# Sequential Redesign of a Minibinder for a *Shewanella algicola* WD40 Repeat Protein

The target was a WD40 repeat domain-containing protein from *Shewanella algicola*.

Target sequence: MISSFSRPQQITSVSFDDANRRLFIADALDNNVIIDTQTTQSVSHLDYLERYRYFRQALFVNHGKNLITATSKQSVIYWDTSSGKELFHWDITAYNAGTTVFSMVMKPNGKLLTLSSNGALETWSL

Starting binder sequence: DDYYYEYYINGVRVTELPDSNDDKSVYVLEKKYKDENGKKKQLDLTITFYKDGTNDLKLKKKDL

Predicted starting complex, target first:
């Protein structure tokens, strides 16, 4: 199967869920969509409008029921993938205004591990 | 003046696009996995970056 689609804005992040059934695509102007990889149809669109705070990192959790995104700043957001609505958000520890999330991984114990641009390694209970 | 864009694919920072003389650049991600039925699959995600700031995505899925 081959499916093609065009984005009028620059893509800033793409991520697959663990089953490779969903693909998250973020761009520079808040067109943040989750698609079904089988049909290429939109599953949901994140309810987010914060120009200049685009998403660099995204991680599906809970078998694709939720998505965690990190902005180009210090904010991390936890989403419901079905509705595209934010459930909650927080900031990583920022020693200066330029601190960003370099990496995110879900640990086996269910806690989120973040590495910041200032070298802070933090664990979060969600 | 304007905002910065950095590109990440599955959390990995993509290097800067080729120099301004290229009309486009192409990034390909090949992903092999087993589906819920144990069948081997491959996903190829191709992202084409054009100089005007637009992108094309092509998703190719095949059985192995």
């Amino acid at each position: 199967m081959i499916s093609s689609f065009s984005r009028p804005q620059q893509i800033t992040s793409v991520s697959f869920d663990d089953a490779n059934r969903r693909l998250f695509i973020a761009d520079a102007l808040d067109n943040n969509v989750i698609i079904d990889t089988q049909t290429t149809q939109s599953v949901s669109h994140l309810d987010y409008l914060e120009r200049y705070r685009y998403f660099r990192q995204a991680l599906f959790v809970n078998h694709g029921k939720n998505l965690i995104t990190a902005t180009s700043k210090q904010s991390v957001i936890y989403w419901d993938t079905s509705s595209g609505k934010e459930l909650f958000h927080w900031d990583i520890t920022a020693y200066n205004a330029g601190t960003t999330v370099f990496s995110m991984v879900m640990k086996p114990n269910g806690k989120l591990l973040t590495l910041s641009s200032n070298g802070a390694l933090e664990t979060w209970s969600l | 003046d304007d905002y910065y864009y950095e590109y990440y694919i599955n959390g990995v920072r993509v290097t800067e696009l080729p120099d301004s003389n290229d009309d486009k650049s192409v990034y390909v991600l090949e992903k092999k996995y087993k589906d819920e039925n144990g069948k081997k699959k491959q996903l190829d995600l191709t992202i084409t970056f054009y100089k005007d700031g637009t992108n094309d995505l092509k998703l190719k899925k095949k059985d192995l």

All structures and binding effects described here were calculated by computer; none was measured in an experiment.

## L45→V with L59→I

The starting design served as the first baseline. L45→V with L59→I on the target was a probable impairment, so neither substitution was kept. In the baseline, binder L45, on the second strand, lay against target V14 and F16. Binder L59, on the third strand, paired through its backbone with target S3 and touched F16 and T37. The variant's predicted placement was too uncertain to show which contacts survived. Both new residues were still hydrophobic, so side-chain size and shape may have mattered, but the two effects cannot be separated.

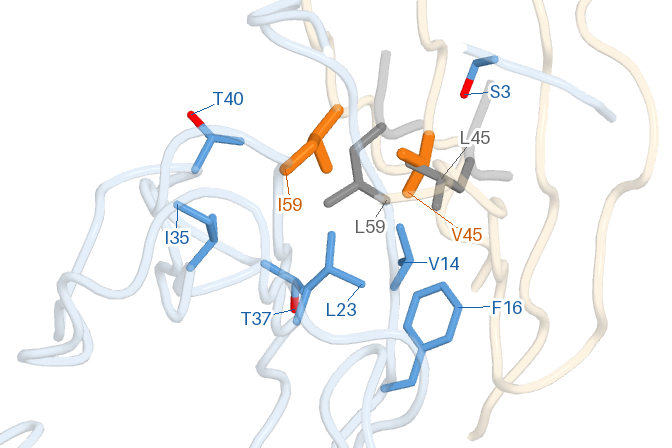
Close-up of L45→V and L59→I, with the old side chains in gray, the new ones in orange and target residues, including S3, V14 and F16, in blue. Each close-up shows one of several predicted models, with close polar atoms joined by dashes; a bond that most other predictions lack is treated as absent in the text.

## Y4→L

Scoring of Y4→L against the target placed it level with the baseline, a predicted tie that left the baseline unchanged. Y4 sat in a binder loop, where its backbone hydrogen-bonded to target Y54. L4 kept that bond, which may be why exchanging an aromatic side chain for an aliphatic one mattered so little. A hydrogen bond between binder K31 and target N20 disappeared elsewhere, without a visible penalty.

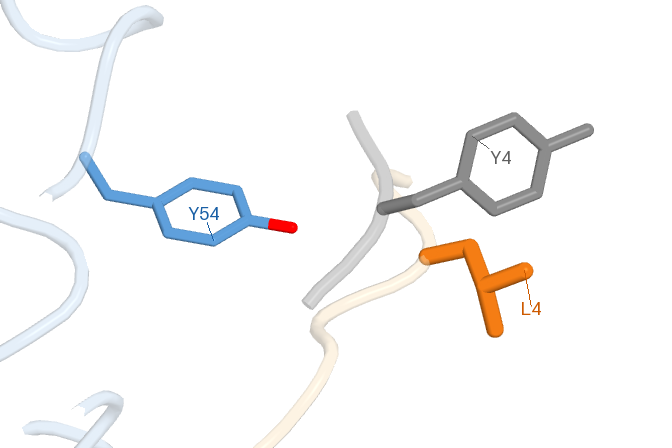
Close-up of Y4→L beside target residue Y54.

## L43→T

L43→T was expected to weaken binding, and the baseline stood. L43, on the second strand, had rested against target F16. Threonine is smaller and more polar, so it probably offered that aromatic ring less hydrophobic surface. The variant gave no reliable view of the new contacts, so this remains an inference from the chemistry.

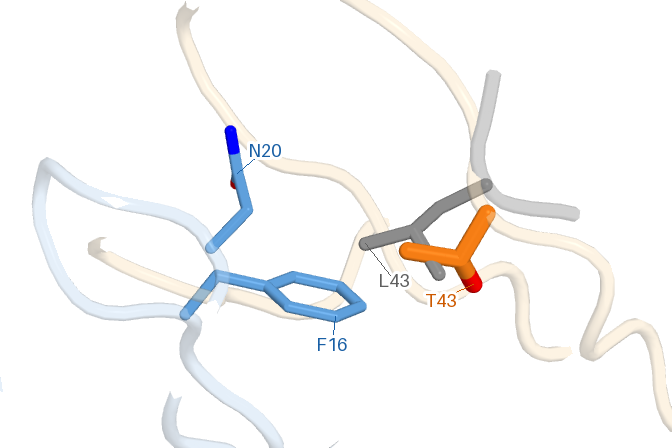
Close-up of L43→T, with the variant laid onto the earlier design's pose, near target residues F16 and N20.

## L45→D

L45→D on the target was a probable impairment, and L45 was retained. The leucine had filled a hydrophobic site beside target V14 and F16. Aspartate brought a negative charge to that site, a likely mismatch with such neighbors. Its contacts could not be read with confidence, but here the substitution was tested alone, so the predicted loss belongs to position 45.

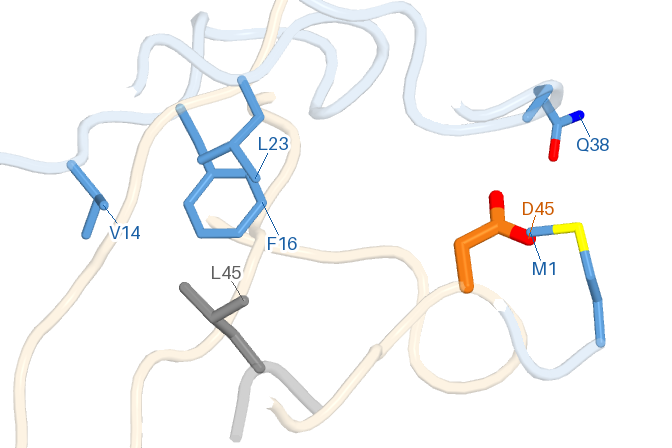
Close-up of L45→D, with the variant laid onto the earlier design's pose, near target residues V14, F16 and L23.

## E6→F

Scoring of E6→F against the target placed it level with the baseline in predicted binding, and the substitution was not carried forward. E6, in a binder loop, had formed a salt bridge with target R56. F6 gave up that charge pairing and made only slight contact with target T12, S13 and R56. The salt bridge therefore seemed to contribute little overall, or its loss was offset by something the contacts did not reveal.

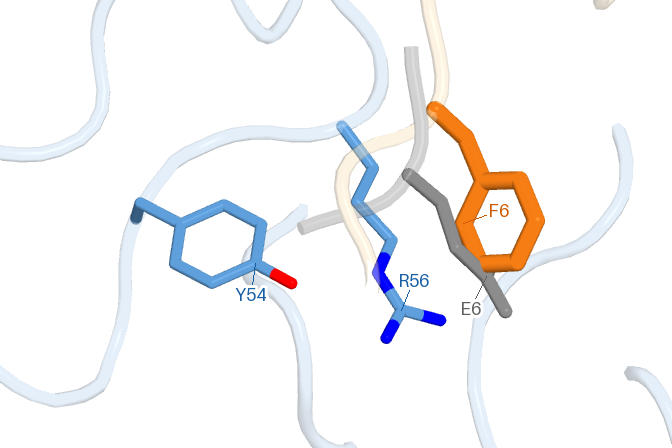
Close-up of E6→F near target residues Y54 and R56.

## E6→L

E6→L was expected to leave binding as it was, and the baseline kept its glutamate. Leucine, like phenylalanine, cannot form a salt bridge with target R56. No dependable contact could be assigned to L6. Two different hydrophobic side chains thus gave the same predicted result, which suggests that this position tolerated the loss of its charge.

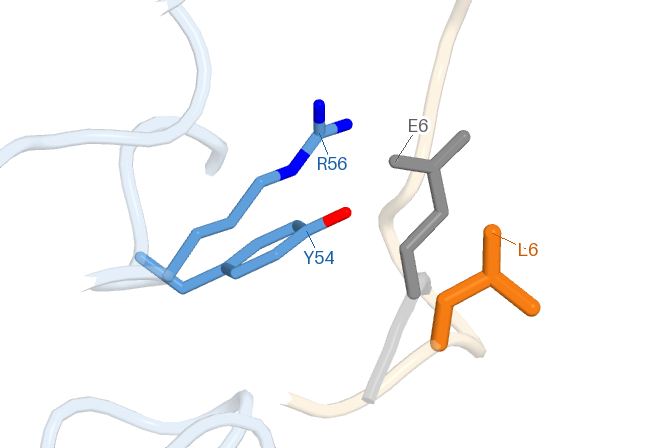
Close-up of E6→L near target residues Y54 and R56.

## D56→S with L57→Y

D56→S with L57→Y on the target was a probable impairment, and both original residues stayed. On the third strand, D56 had hydrogen-bonded to target S6. Its neighbor L57 paired through its backbone with target F5 and lay against F5, R7, I11 and I25. Tyrosine is larger and more polar than leucine, so it may have suited this largely hydrophobic site poorly. The new contacts were unclear, however, and the variant did not show which substitution did the harm.

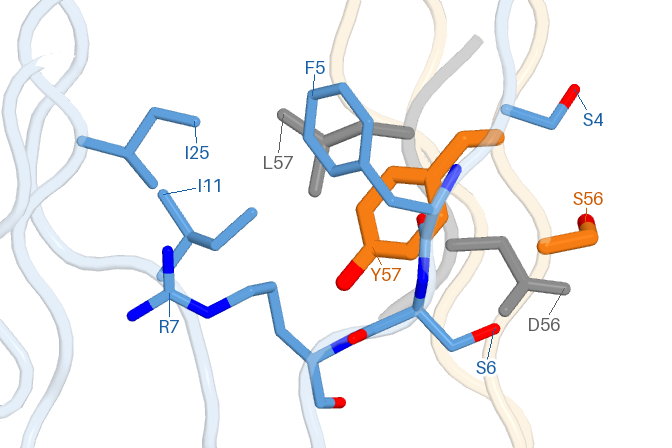
Close-up of D56→S and L57→Y, with the variant laid onto the earlier design's pose, near target residues F5, S6, I11 and I25.

## K31→F

Scoring of K31→F against the target placed it level with the baseline, again only as a prediction, and K31 was retained. On the first strand, K31 had touched target F16 and hydrogen-bonded to N20. F31 kept the contact with F16 and added L23, but lost the hydrogen bond. A hydrophobic gain may have balanced a polar loss. Nearby contacts also shifted: binder Y33 moved from target N20 to F16 and R21, while binder L29 and L45 lost their contacts with F16.

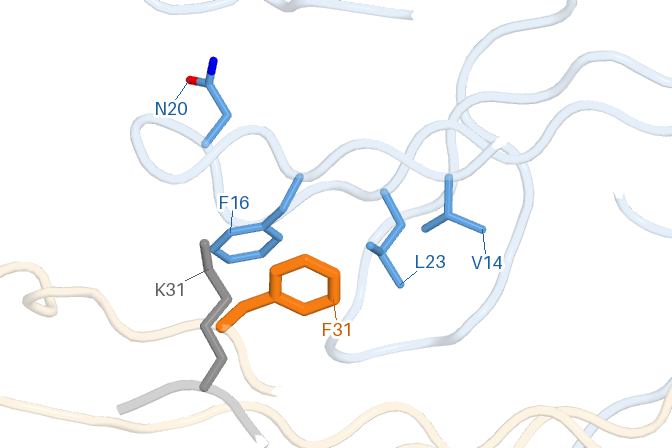
Close-up of K31→F near target residues F16, N20 and L23.

## Y33→K with L45→H

Y33→K with L45→H was expected to weaken binding, so the baseline was unchanged. Y33, on the first strand, had rested against target N20, and L45 against V14 and F16. Histidine is more polar than leucine and was probably less suited to that hydrophobic site. The predicted pose was too uncertain to confirm this, and the contribution of Y33→K could not be isolated.

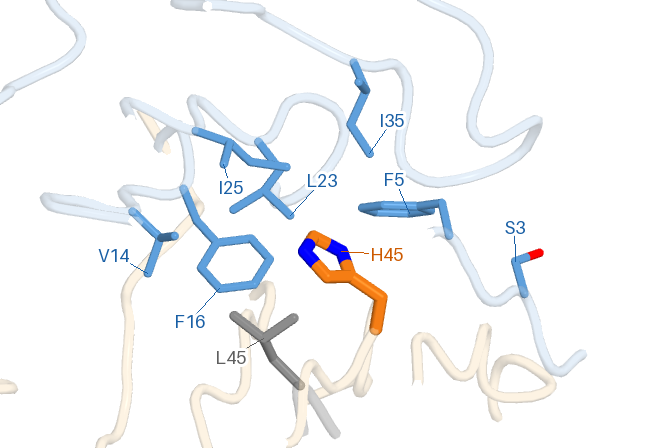
Close-up of L45→H, with the variant laid onto the earlier design's pose, near target residues V14, F16 and L23.

## N55→S

N55→S on the target was a probable improvement, and S55 was carried forward into a new baseline. N55, on the third strand, had paired through its backbone with target R7, while its side chain hydrogen-bonded to the backbone of I11. The side chain of S55 hydrogen-bonded to the backbone of both Q9 and I11. This small polar residue may have fitted better against the target's exposed backbone. The gain came despite losses: the pairing with R7 was absent from this model, as was the contact with Q10.

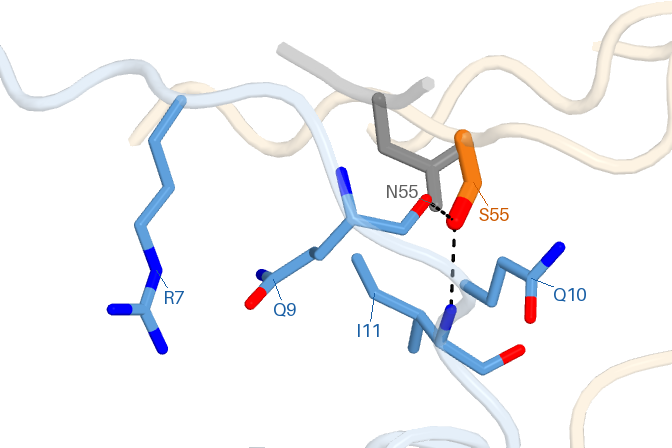
Close-up of N55→S near target residues R7, Q9, Q10 and I11.

## D56→E

Scoring of D56→E against the target, now with S55 in place, put it level with the baseline in predicted binding. It was not adopted at this point. D56 had hydrogen-bonded to target S6, whereas E56 made only slight contact with S6 and I11. The negative charge was preserved, which may explain why the longer side chain changed so little.

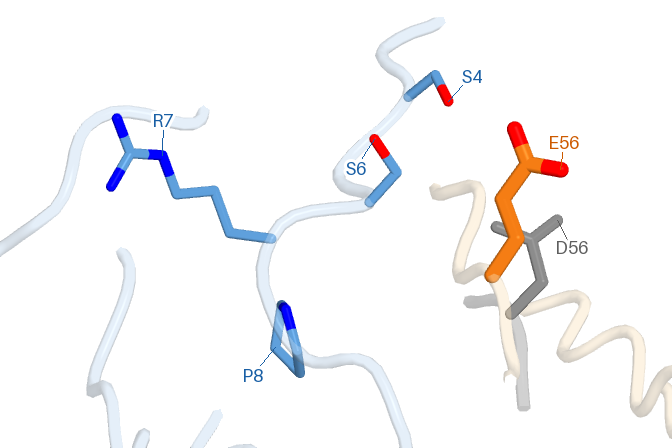
Close-up of D56→E near target residues S4, S6, R7 and P8.

## N10→E with D56→E

N10→E with D56→E was expected to improve binding, and both substitutions joined S55 in the new baseline. N10, in a loop, had only brushed target S15 and F16 in the previous baseline. E10 paired through its backbone with V14, and its side chain hydrogen-bonded to the backbone of F16. E56 kept the hydrogen bond to S6. Since D56→E alone had made no clear difference, the gain probably depended on N10→E, either by itself or in combination. Backbone hydrogen bonds also appeared from binder G11 to target Q57 and from binder K32 to target N20.

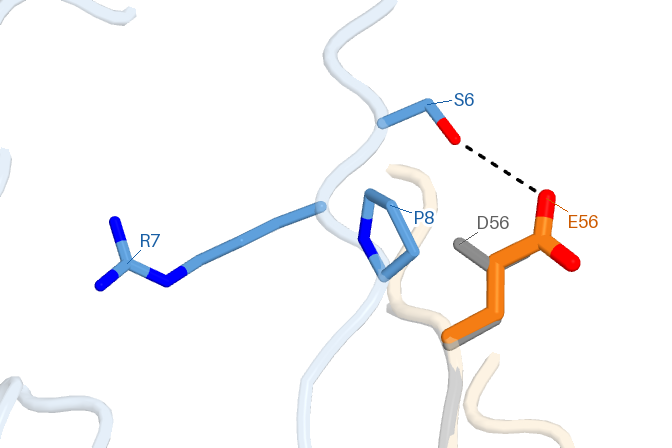
Close-up of D56→E, from the variant that also carried N10→E, near target residues S6, R7 and P8.

## Y7→F

Y7→F on the target was a probable improvement, and F7 entered the baseline alongside S55, E10 and E56. Y7, in a loop, had touched target T12 but made no hydrogen bond in that baseline. F7 kept T12 and added I11. Removing a hydroxyl group that had no partner probably suited this hydrophobic contact. Binder F49 also came to rest against target Q10 and I11, although S55 lost its backbone pairing with Q9.

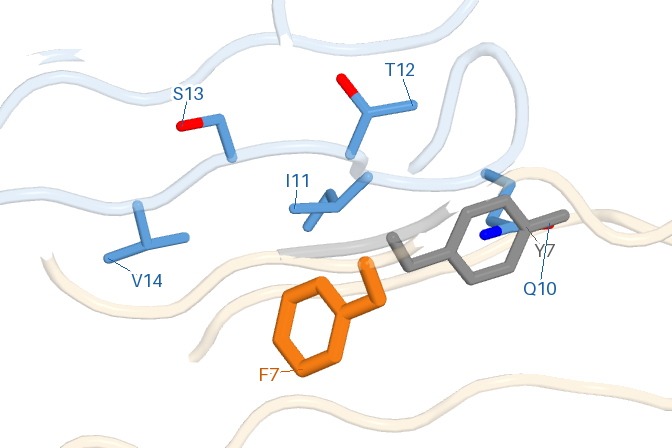
Close-up of Y7→F near target residues Q10, I11, T12 and V14.

## E10→N with G11→H

Scoring of E10→N with G11→H against the target placed it far below the baseline, a large predicted loss, and neither substitution was kept. N10 retained the backbone pairing with target V14 and hydrogen-bonded to the backbone of F16. H11 lost the backbone hydrogen bond to Q57 and instead lay against the target's own L59. Replacing glycine with a much bulkier residue may have disturbed the loop, but the listed contacts do not fully account for so large a drop, nor do they divide it between the two positions.

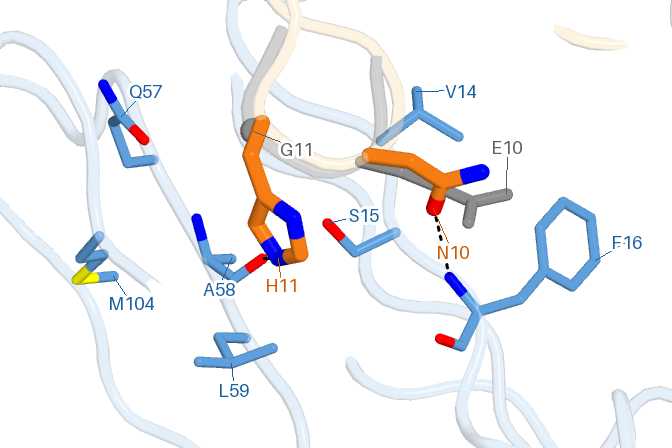
Close-up of E10→N and G11→H near target residues V14, F16, Q57 and L59.

## E36→A

E36→A was expected to leave binding as it was, and E36 remained in the baseline. This loop residue had hydrogen-bonded through its backbone to target Q38. A36 made no steady contact with the target, and binder Y33 also lost its contacts with N20 and R21. Binder E6 gained a contact with R56, which may have offset part of the loss. The glutamate's charged side chain, in any case, did not appear essential.

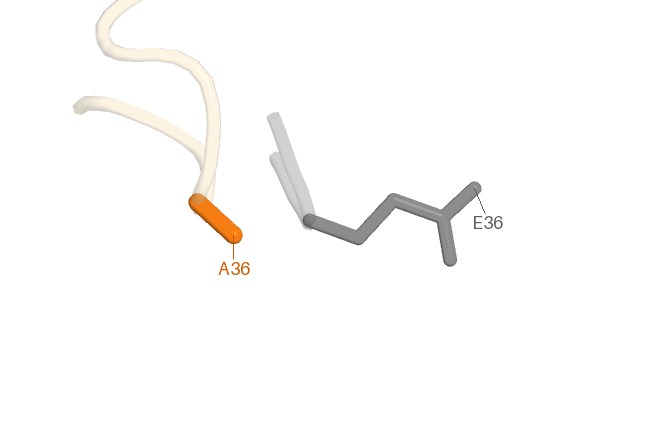
Close-up of E36→A, with the old binder laid onto the new pose and no target residue close enough to be drawn.

## L43→K with K61→Y

L43→K with K61→Y on the target was a probable impairment, and both original residues were retained. L43 had rested against target T37. K43 gained a salt bridge with D18 and a contact with F16. On the third strand, however, K61 had paired through its backbone with M1, and its side chain had hydrogen-bonded to the backbone of Q38. Y61 replaced both interactions with a contact to T37. Losing those polar links may have outweighed the new charge pairing, although the substitutions were not tested separately.

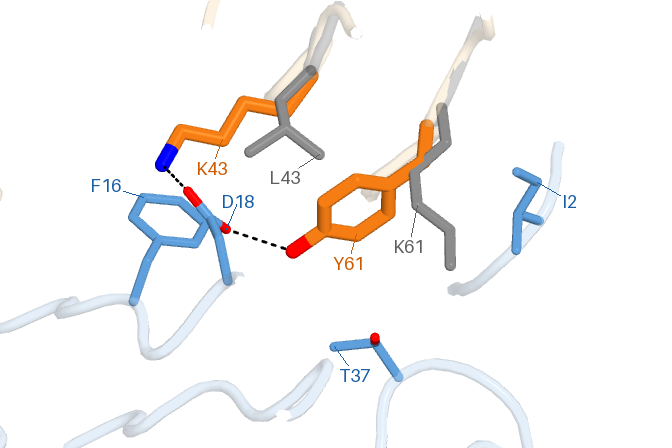
Close-up of L43→K and K61→Y, with the old binder laid onto the new pose, near target residues I2, F16, D18 and T37.

## Y5→F with S55→F

Scoring of Y5→F with S55→F against the target placed it far below the baseline in predicted binding, and neither was adopted. Y5, in a loop, had hydrogen-bonded through its backbone to Q10 and touched Q10, T12, A28 and Y54. F5 kept only the contact with Q10. F55 preserved the backbone pairing with R7 and touched Q9, Q10 and I11, but phenylalanine cannot replace serine's side-chain hydrogen bonds to the backbone of Q9 and I11. That may have contributed to the loss, though the share of each position remains unknown.

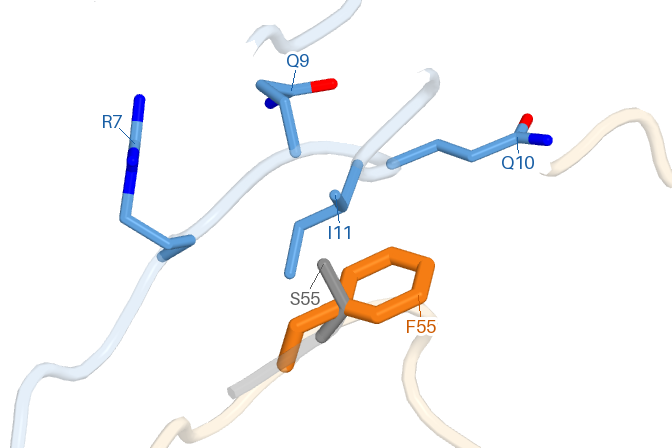
Close-up of S55→F near target residues R7, Q9, Q10 and I11.

## The final design

The best design was therefore the baseline carrying Y7→F, N10→E, N55→S and D56→E. It was predicted to bind far better than the starting design.

Final binder sequence: DDYYYEFYIEGVRVTELPDSNDDKSVYVLEKKYKDENGKKKQLDLTITFYKDGTSELKLKKKDL

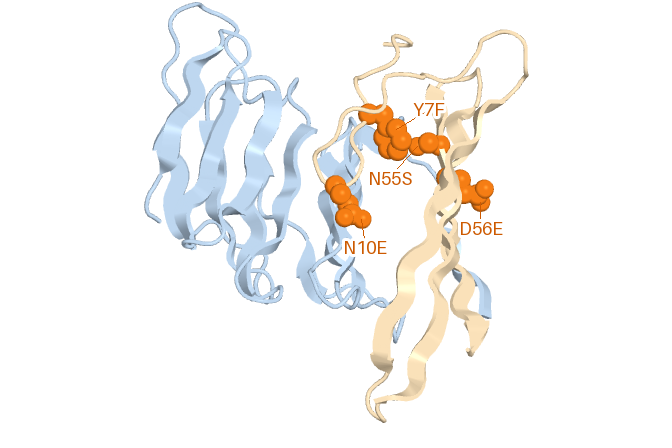
The whole final complex, with the target in pale blue, the binder in pale orange and the side chains that differ from the start shown as orange spheres.

## What this target wants from a binder

The predictions favored a third binder strand that pairs through its backbone with the target's first residues, at G53, S55, L57, L59 and K61. Position 55 favored a small polar side chain able to hydrogen-bond to the target's backbone: serine outranked asparagine, while phenylalanine appeared only in a much weaker pair. An acidic residue served at position 56, where aspartate and glutamate were level when compared directly.

The second strand called for hydrophobic side chains facing target V14, F16 and T37. Leucine was the best residue tried at position 45, where aspartate alone was harmful and valine and histidine fell short in pairs. Leucine also held at position 43 against threonine alone and against lysine in a pair. Keeping leucine at position 57 was favored too, though less certainly.

In the loops, phenylalanine was preferred at position 7 and, with less certainty, glutamate at position 10 and glycine at position 11. Positions 4, 6, 31 and 36 tolerated the changes tried and offer room for variation. The predictions advise most clearly against placing a charge at position 45 or shortening L43 to a more polar residue. They also counsel caution with bulky substitutions at positions 11, 55 and 57, where the evidence came only from paired changes.